The target is a histidine phosphatase family protein from the bacterium Oceanispirochaeta, and the sequence shown may be only one domain of it. Enzymes of this family are named for a histidine that takes part directly in catalysis.

Target: MKLVLIRHGKSGWDSGADDFDRSLNSQGLKDAPFMAEILKKRGIIPTRIISSPALRALTTARIMSEVLECPVIEEKKELYLASSQIILETAMTSMEEEESLFIVGHNPGISLAAQQILGHNVDMPTSCVVVIDLIDSGCEWKLVDSLILCPKDF

The binder is a 71-residue helical minibinder, and every mutation below is made in it, never in the target.

Starting binder: QLSPSEKKEMLSAFKEFMRNGDIEEVRRRHPEFFSKEFLEAFLEDMDDAEADDDDYDLRDFARYILHQREQ

Structure prediction before any mutation:
């Protein structure tokens, strides 16, 4: 199974606007489909997308859904500015064999969640994607491989 | 608006947090960055036209701290 952790695209600085409703800026709107095309070329296609409902995260998830042709987006309110523990709990309760699960969330929690799984420091700029290959060993999910893809790498 | 020195210190606190995920240790060492008044003023004064990647990271860190206080 694949667990794919995604930090939402770069967003604007809206004075007076609710943080929940901050939208992607022009860079975020360029980076998100660019990273989705990279994933498509590598054959990394979601079977499900779970997203924070914050506009910047949900817009990133919708772009991923459109480019990767996955219509299944679930909003989980708990993912809004979530701790790494909440992100990991969401992943653990949602992961299934032979699925490709995308989670779109926020730093610092999403980067710390990736770091906890990989066992080393993980820097996640906006639109960064961490692809984690796991196998079910019966008692636990075992890490097989990982790949970190960021817009700056291309 | 943070001074260059204040920005450097806050970024250091953020990086300490990212090394091990221990927010309480960072709060003990850097209590000035955890007050509601400071964080709200910091977020209010941010200028998107001049923001760099470190400014965006500090914004996310500040929003995270405020959100966790609400539980």
């Amino acid at each position: 199974m694949k667990l794919v952790l995604i930090r939402h695209g770069k967003s604007g600085w809206d004075s007076g606007a609710d943080d929940f409703d901050r939208s992607l800026n022009s860079q975020g709107l360029k980076d998100a489909p660019f990273m989705a095309e990279i994933l498509k070329k590598r054959g990394i296609i979601p079977t499900r997308i779970i997203s924070s409902p914050a506009l910047r995260a949900l817009t990133t998830a919708r772009i991923m859904s459109e480019v990767l042709e996955c219509p299944v987006i679930e909003e989980k309110k708990e993912l809004y500015l979530a701790s790494s523990q909440i992100i990991l709990e969401t992943a653990m309760t949602s992961m299934e064999e032979e699925e490709s699960l995308f989670i779109v969330g926020h730093n610092p929690g999403i980067s710390l969640a990736a770091q906890q799984i990989l066992g080393h420091n993980v820097d996640m700029p906006t639109s960064c994607v961490v692809v984690i290959d796991l196998i079910d060993s019966g008692c636990e999910w075992k890490l097989v491989d990982s790949l970190i893809l960021c817009p700056k790498d291309f | 608006q943070l001074s260059p020195s204040e920005k450097k210190e806050m970024l250091s606190a953020f990086k300490e947090f990212m090394r091990n995920g221990d927010i309480e240790e960072v709060r003990r060492r850097h209590p000035e960055f955890f007050s509601k008044e400071f964080l709200e003023a910091f977020l209010e004064d941010m200028d998107d036209a001049e923001a760099d990647d470190d400014d965006y990271d500090l914004r996310d860190f500040a929003r995270y701290i405020l959100h966790q206080r609400e539980q």

The site on the target is chemically mixed. One part is rich in positive charge, with R7, K10, R22 and R56 near H8 and H106. Beside it stands the large aromatic ring of W13. A greasier patch is formed by P108 and L112, and a loop carries Y80, L81 and S83. Two acids, D19 and D123, also lie within reach. The starting binder meets this surface mainly with two helices. Helix 1 lays F17 and M18 on target P108 and L112. Helix 4 points D53 at target K10, and D57 and D60 at target R7, while its far end reaches the Y80 loop through H67 and Q68. The structures and the verdicts on binding described here both come from computation; nothing has been measured in a laboratory.

Incorporating M18Y is predicted to reduce affinity. M18 sits on helix 1, where its side chain rests on target P108 and L112 and its backbone hydrogen-bonds to target Q115. Y18 keeps all of these contacts. The differences lie elsewhere: binder M46 no longer touches target W13, and R59 loses a hydrogen bond to the backbone of target G12, while R63 gains contact with W13. Tyrosine is bulkier and more polar than methionine, which may suit this greasy patch less well. The starting binder remains the running best.

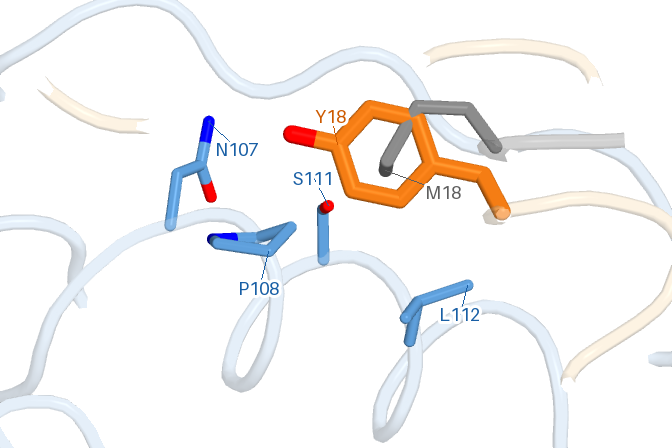
Close-up of M18Y beside target residues N107, P108, S111 and L112, with the old side chain in gray, the new one in orange and the target's residues in blue. In every panel, a dashed line is a polar contact in that particular model; a bond that most other predictions lack is treated as absent in the text.

G21A, D48N, D57N and H67D, applied together to this binder, are predicted to yield a far looser binder of the target. In the running best, G21 lies in the loop after helix 1 and only grazes target L112, D48 lies against target W13, D57 forms a salt bridge with target R7, and H67 contacts target Y80 and L81. The model finds no dependable placement for the mutant, so its new contacts cannot be read. Asparagine has no charge to offer R7, a likely cost, but four mutations together do not show which one matters most. The running best is unchanged.

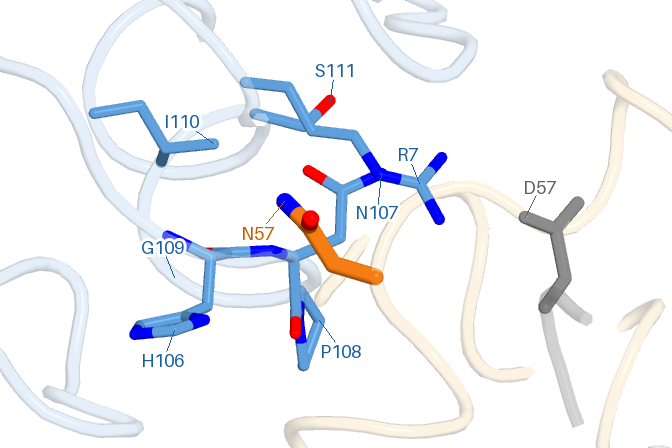
Close-up of D57N, with the variant laid onto the earlier design's pose, near target residues R7, H106, N107, P108, G109, I110 and S111.

Given G21A alone, the variant is expected to fall far short of the running best in binding the target. This mutant isolates one member of the previous set, and by itself it is enough for a large predicted loss. Again no trustworthy placement emerges. The slight contact between G21 and target L112 does not explain so large an effect. Glycine has no side chain, so the loop may simply lack room for even a small one, though that is an inference. G21 stays.

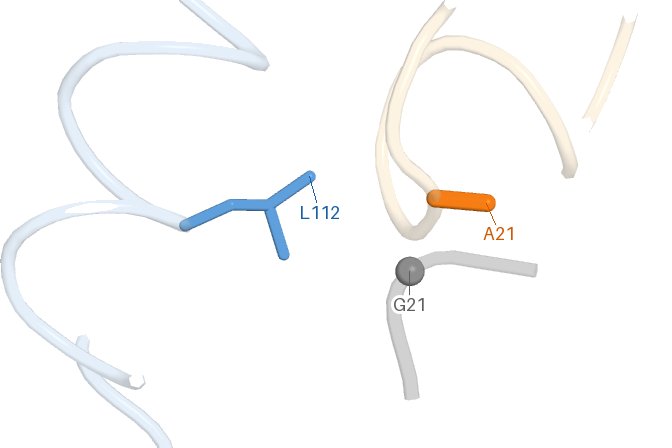
Close-up of G21A beside target residue L112.

Incorporating R59L is predicted to reduce affinity. R59, on helix 4, hydrogen-bonds through its side chain to the backbone of target S11 and G12 and packs on target W13 and R22, although its positive charge also sits close to that of R22. L59 keeps only the contact with W13. Leucine brings neither a positive charge nor an aromatic ring to this spot, which may be why it suits W13's surroundings less well. Arginine is retained.

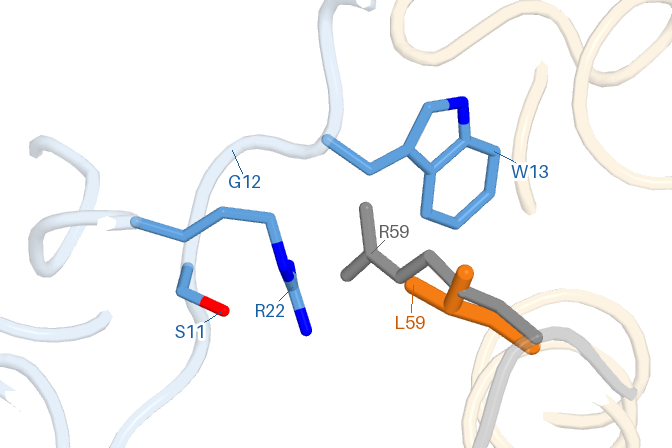
Close-up of R59L beside target residues S11, G12, W13 and R22.

R59K, applied to this binder, is predicted to yield a binder of the target equivalent to the running best. K59 still packs on target W13 but gives up R59's hydrogen bonds and its contact with R22. Meanwhile binder Y56 gains hydrogen bonds to target S11, both to its backbone and to its side chain, and packs on target T126. Lysine preserves the positive charge, and the new Y56 contacts may offset what is lost. With no predicted gain, the mutation is not carried forward.

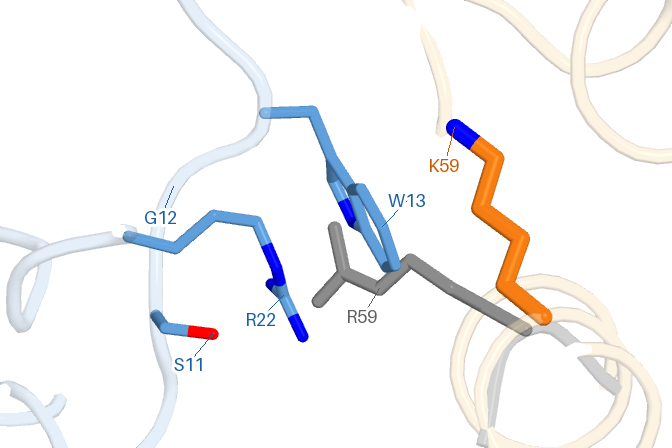
Close-up of R59K beside target residues S11, G12, W13 and R22.

Given L43F, Y56V, D57H and R63K, the variant is expected to fall short of the running best in binding the target. L43, on helix 3, has no lasting contact with the target before or after. The other three lie on helix 4. Y56 packs on target K10 and W13, whereas V56 only brushes R7. D57 has a salt bridge with R7, whereas H57 merely comes near target D123. K63 keeps R63's salt bridge with target D19 and adds contact with W13, but it sits near the like charges of R22 and R56. Losing the acid opposite R7 is a plausible cost, though the set does not isolate it. The running best stands.

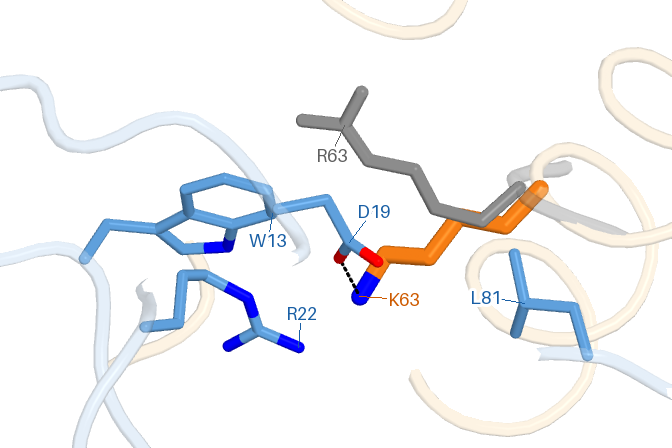
Close-up of R63K beside target residues W13, D19, R22 and L81.

Incorporating F14A, D55Y, D60V and Y64F is predicted to reduce affinity greatly. F14, on helix 1, lightly touches target P108; the rest are on helix 4, where D55 lightly touches W13, D60 forms a salt bridge with target R7, and Y64 packs on target S83 and P108. The mutant has no reliable predicted placement. Valine cannot answer the charge of R7, so D60V is a reasonable suspect, but the blame cannot be assigned within the group. None of the four is kept.

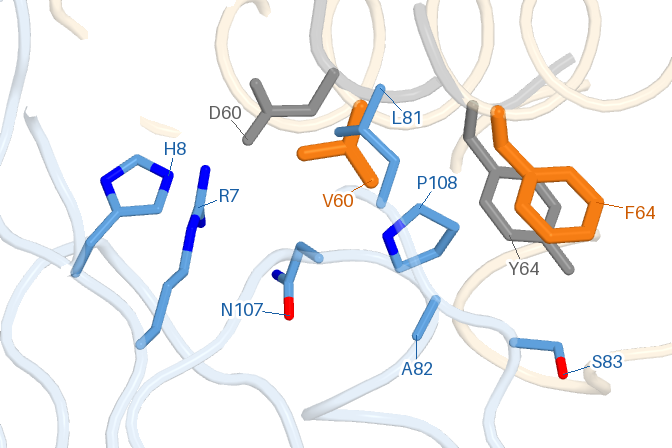
Close-up of D60V and Y64F, with the variant laid onto the earlier design's pose, near target residues R7, H8, L81, A82, S83, N107 and P108.

R59W, applied to this binder, is predicted to yield a binder of the target equivalent to the running best. W59 loses the same hydrogen bonds to the backbone of target S11 and G12 that R59 makes, yet it still packs on W13, and binder R63 now touches W13 as well. An aromatic ring against another aromatic ring is a favorable match and may make up for the missing polar contacts. R59 remains in the running best.

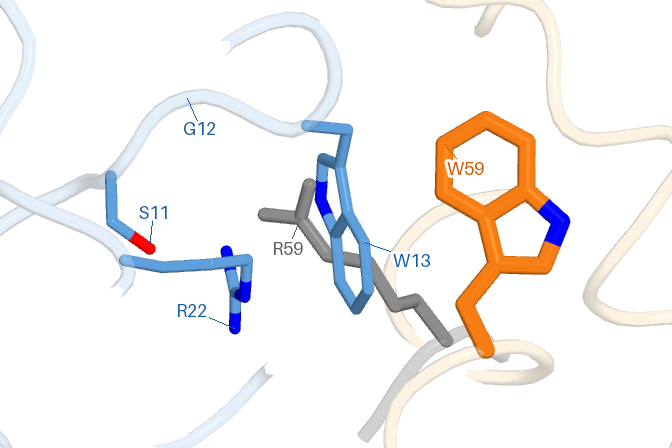
Close-up of R59W beside target residues S11, G12, W13 and R22.

Given D60E, the variant is expected to surpass the running best in binding the target. D60 forms a salt bridge with target R7 alone. E60 forms salt bridges with R7, R22 and R56, and hydrogen-bonds to H8. Binder Y56 also gains hydrogen bonds to target S11 and contact with T126, while M46 loses W13 and R59 loses its hydrogen bond to G12. Glutamate carries the same charge as aspartate on a longer side chain, which probably lets it serve more of this positive cluster. D60E is carried forward and defines the new running best.

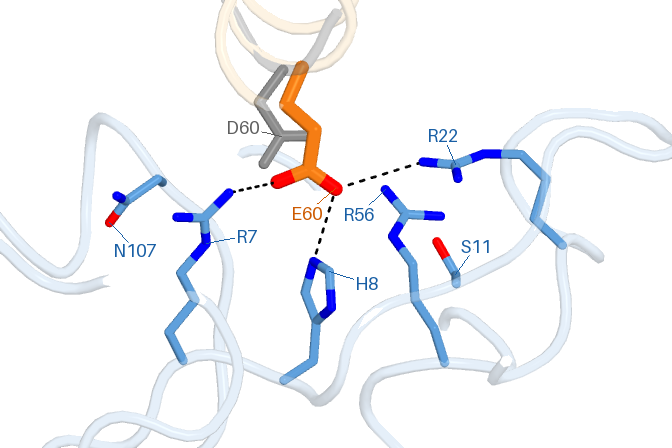
Close-up of D60E beside target residues R7, H8, S11, R22, R56 and N107.

Incorporating D47K is predicted to reduce affinity greatly. D47 lies in the loop before helix 4 and has no lasting contact with the target, and the mutant has no dependable placement. The contacts therefore do not explain the result. The mutation does reverse a charge, but where that would matter cannot be seen here. D47 stays.

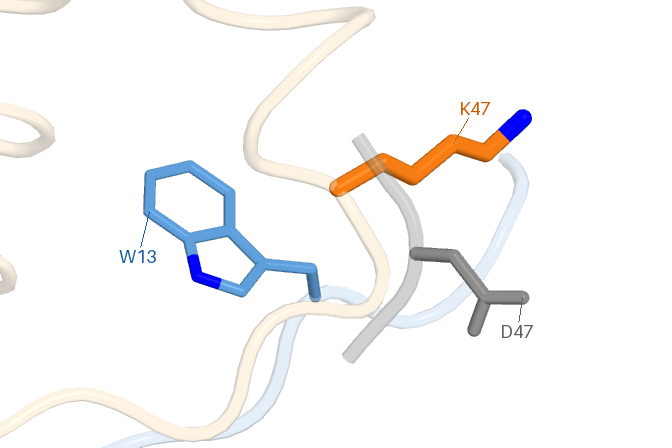
Close-up of D47K, with the variant laid onto the earlier design's pose, near target residue W13.

F17M, applied to this binder, is predicted to yield a far looser binder of the target. F17 sits on helix 1 and packs on target P108 and L112. Methionine is also greasy, but it lacks the broad, flat ring of phenylalanine, and that may be what this patch needs. The mutant's own placement is too uncertain to show its contacts. The running best keeps F17.

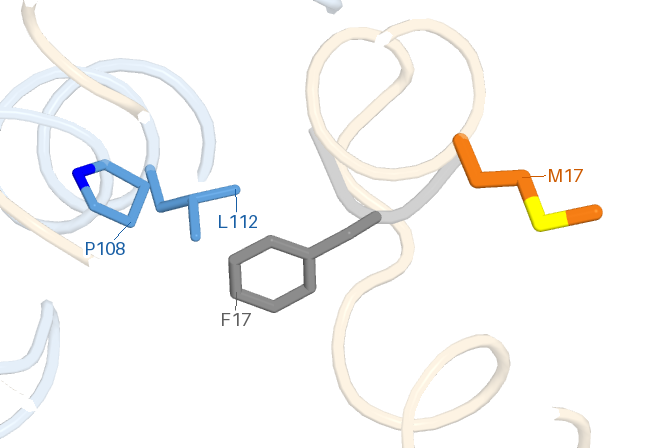
Close-up of F17M, with the variant laid onto the earlier design's pose, near target residues P108 and L112.

Given Y64R, the variant is expected to fall far short of the running best in binding the target. Y64, on helix 4, packs on target L81, S83 and P108. Arginine replaces an aromatic ring with a charged chain, and none of these three target residues has an opposite charge to meet it. That mismatch is the likely reason, although the mutant has no firm placement to confirm it. Tyrosine stays.

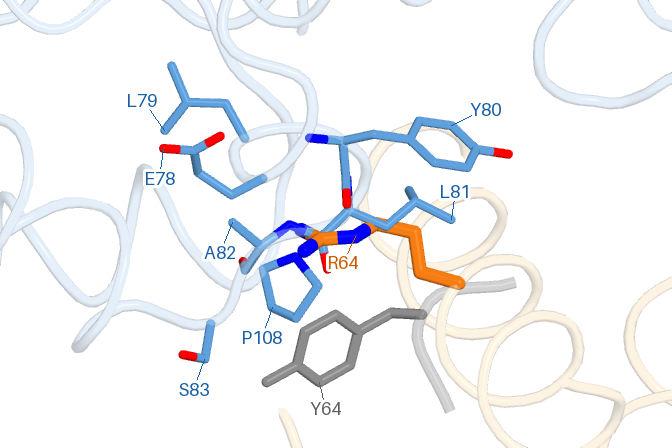
Close-up of Y64R, with the variant laid onto the earlier design's pose, near target residues E78, L79, Y80, L81, A82, S83 and P108.

Incorporating H67V is predicted to reduce affinity greatly. H67, near the end of helix 4, uses its side chain to hydrogen-bond to the backbone of target Y80 and packs on Y80 and L81. V67 retains only the contact with L81. Valine's side chain cannot form hydrogen bonds, so the loss of that polar link is a likely cause. H67 is kept.

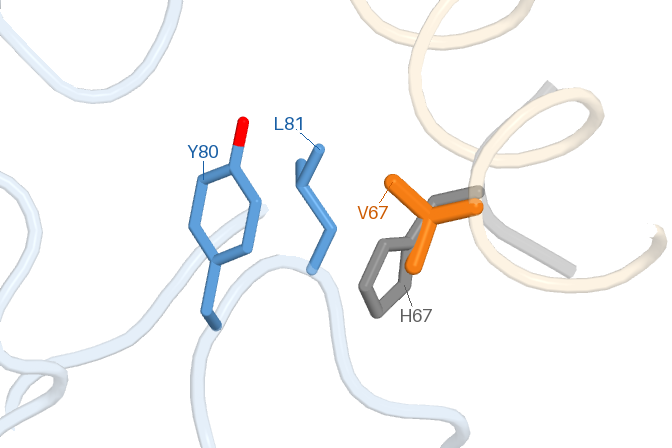
Close-up of H67V beside target residues Y80 and L81.

L2V, F17M, D48S and R59I, applied together to this binder, are predicted to yield a far looser binder of the target. L2 has no lasting contact in either version. M17 no longer reaches P108 and L112, S48 no longer touches W13, and I59 still packs on W13. Nearby, M18 loses P108, and the backbone hydrogen bonds from M18 and R19 to target Q115 disappear; F61 gains contact with P108. F17M alone already carries a large predicted loss, so it may account for much of this one, but the others are not cleared. The running best does not change.

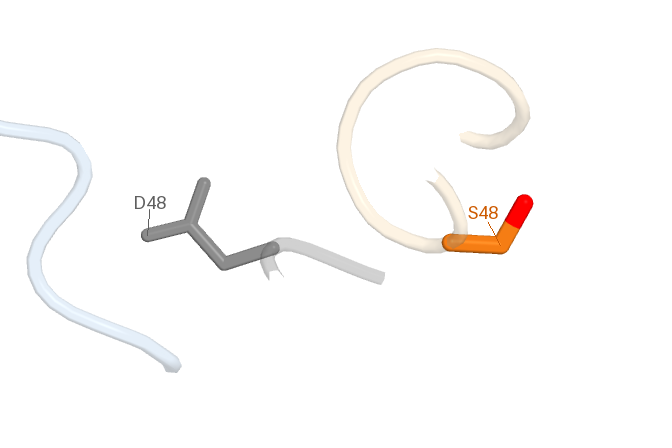
Close-up of D48S, with the old binder laid onto the new pose and no target residue near enough to be drawn.

Given M18I, D48E, R63F and Y64E, the variant is expected to fall far short of the running best in binding the target. In the running best, M18 covers P108 and L112, D48 touches W13, R63 packs on W13 and forms a salt bridge with D19, and Y64 packs on L81, S83 and P108. No reliable placement is found for the mutant. Y64E puts a charge where an aromatic ring had rested on largely uncharged surface, a plausible source of trouble, but the four are not separated. All are set aside.

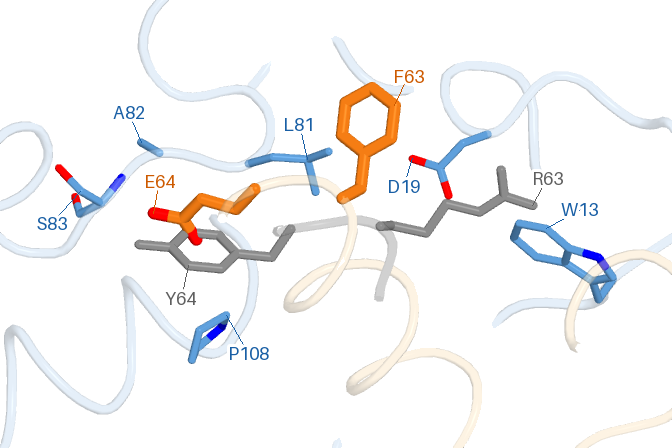
Close-up of Y64E and R63F near target residues W13, D19, L81, A82, S83 and P108.

Incorporating F14R, D47K, Y56E and R63A is predicted to boost affinity. F14 only grazes P108, whereas R14 forms a salt bridge with target D123. K47 lightly touches W13, G16 and A17. Y56 gives up its hydrogen bonds to S11 and its contacts with K10 and T126; E56 instead packs on W13 and forms a salt bridge with R22. A63 loses R63's salt bridge with D19. E60 no longer pairs with R22 but now packs on H8. Two new pairings of opposite charge may outweigh the one given up at position 63, although no single mutation can take the credit. D47K is predicted to be costly alone, so its part here is unclear. All four are carried forward in the new running best.

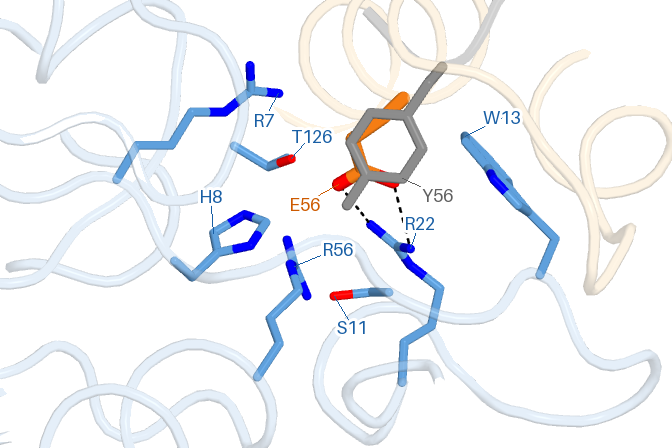
Close-up of Y56E beside target residues R7, H8, S11, W13, R22, R56 and T126.

F61L, A63E, H67N and Q68I, applied together to this binder, are predicted to yield a far looser binder of the target. L61 loses F61's light touch on P108. E63 packs on D19 and L81 but brings its negative charge close to that of D19. N67 only skims Y80 and L81, without H67's hydrogen bond, and I68 loses Q68's side-chain hydrogen bond to the backbone of L81. Weakened polar contact with the Y80 loop probably contributes, though its share cannot be measured. The running best is kept.

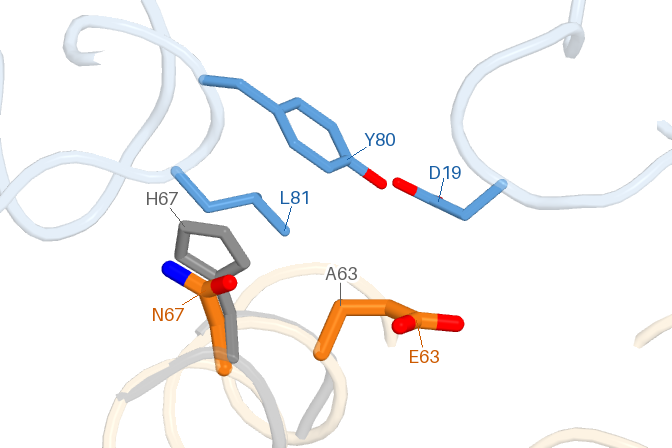
Close-up of H67N and A63E beside target residues D19, Y80 and L81.

Given A51E, the variant is expected to equal the running best in binding the target. A51 lies in the loop before helix 4 and lightly touches K10 and W13. With E51, the residue's backbone hydrogen-bonds to K10, but its new acidic side chain shows no salt bridge. That may be why the extra charge brings no predicted gain. A51 is retained.

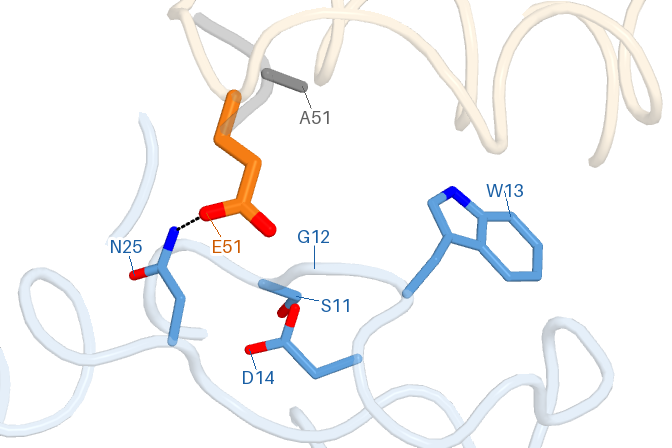
Close-up of A51E beside target residues S11, G12, W13, D14 and N25.

The overall best is therefore the binder carrying D60E together with F14R, D47K, Y56E and R63A. It is predicted to bind far better than the starting design.

Final binder: QLSPSEKKEMLSARKEFMRNGDIEEVRRRHPEFFSKEFLEAFLEDMKDAEADDDDEDLREFAAYILHQREQ

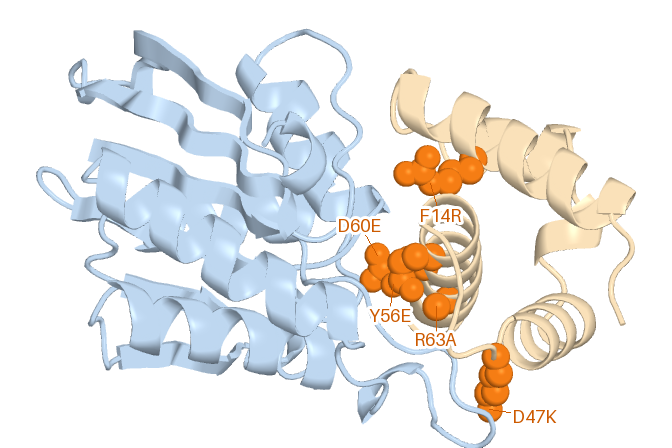
The whole final complex, with the target in pale blue, the binder in pale orange and the side chains that differ from the start as orange spheres.

In this final model, E60 is the hub of the interface, with salt bridges to target R7 and R56 and hydrogen bonds to H8, H106 and the backbone of N107. The predictions favor a negative side chain here, and glutamate over aspartate. Acids at 53 and 57 complement K10 and R7, and losing the acid at 57 appears only in sets predicted to be worse. E56 meets R22, and R14 meets D123, but both arrived in a group, so their individual value remains open.

Helix 1 should keep a greasy face toward P108 and L112: phenylalanine at 17, where methionine is predicted to cost much, and methionine at 18, where tyrosine is predicted to be worse. Position 64 favors an aromatic side chain over a charged one on S83 and P108; whether tyrosine's hydroxyl matters is not settled. H67 should keep its hydrogen bond to the Y80 backbone, and Q68 probably its own to L81. Position 59, against W13, is more tolerant: arginine, lysine and tryptophan are predicted to be equivalent, while leucine is worse.

Contacts are not the whole story. G21 barely meets the target, yet the predictions strongly favor leaving it as glycine. D47K is predicted to be harmful alone but appears in the best design, so its effect may depend on its companions. The safest course the predictions support is to match the target's charges with opposite ones, keep charge off the greasy patch, and leave the loop glycine alone.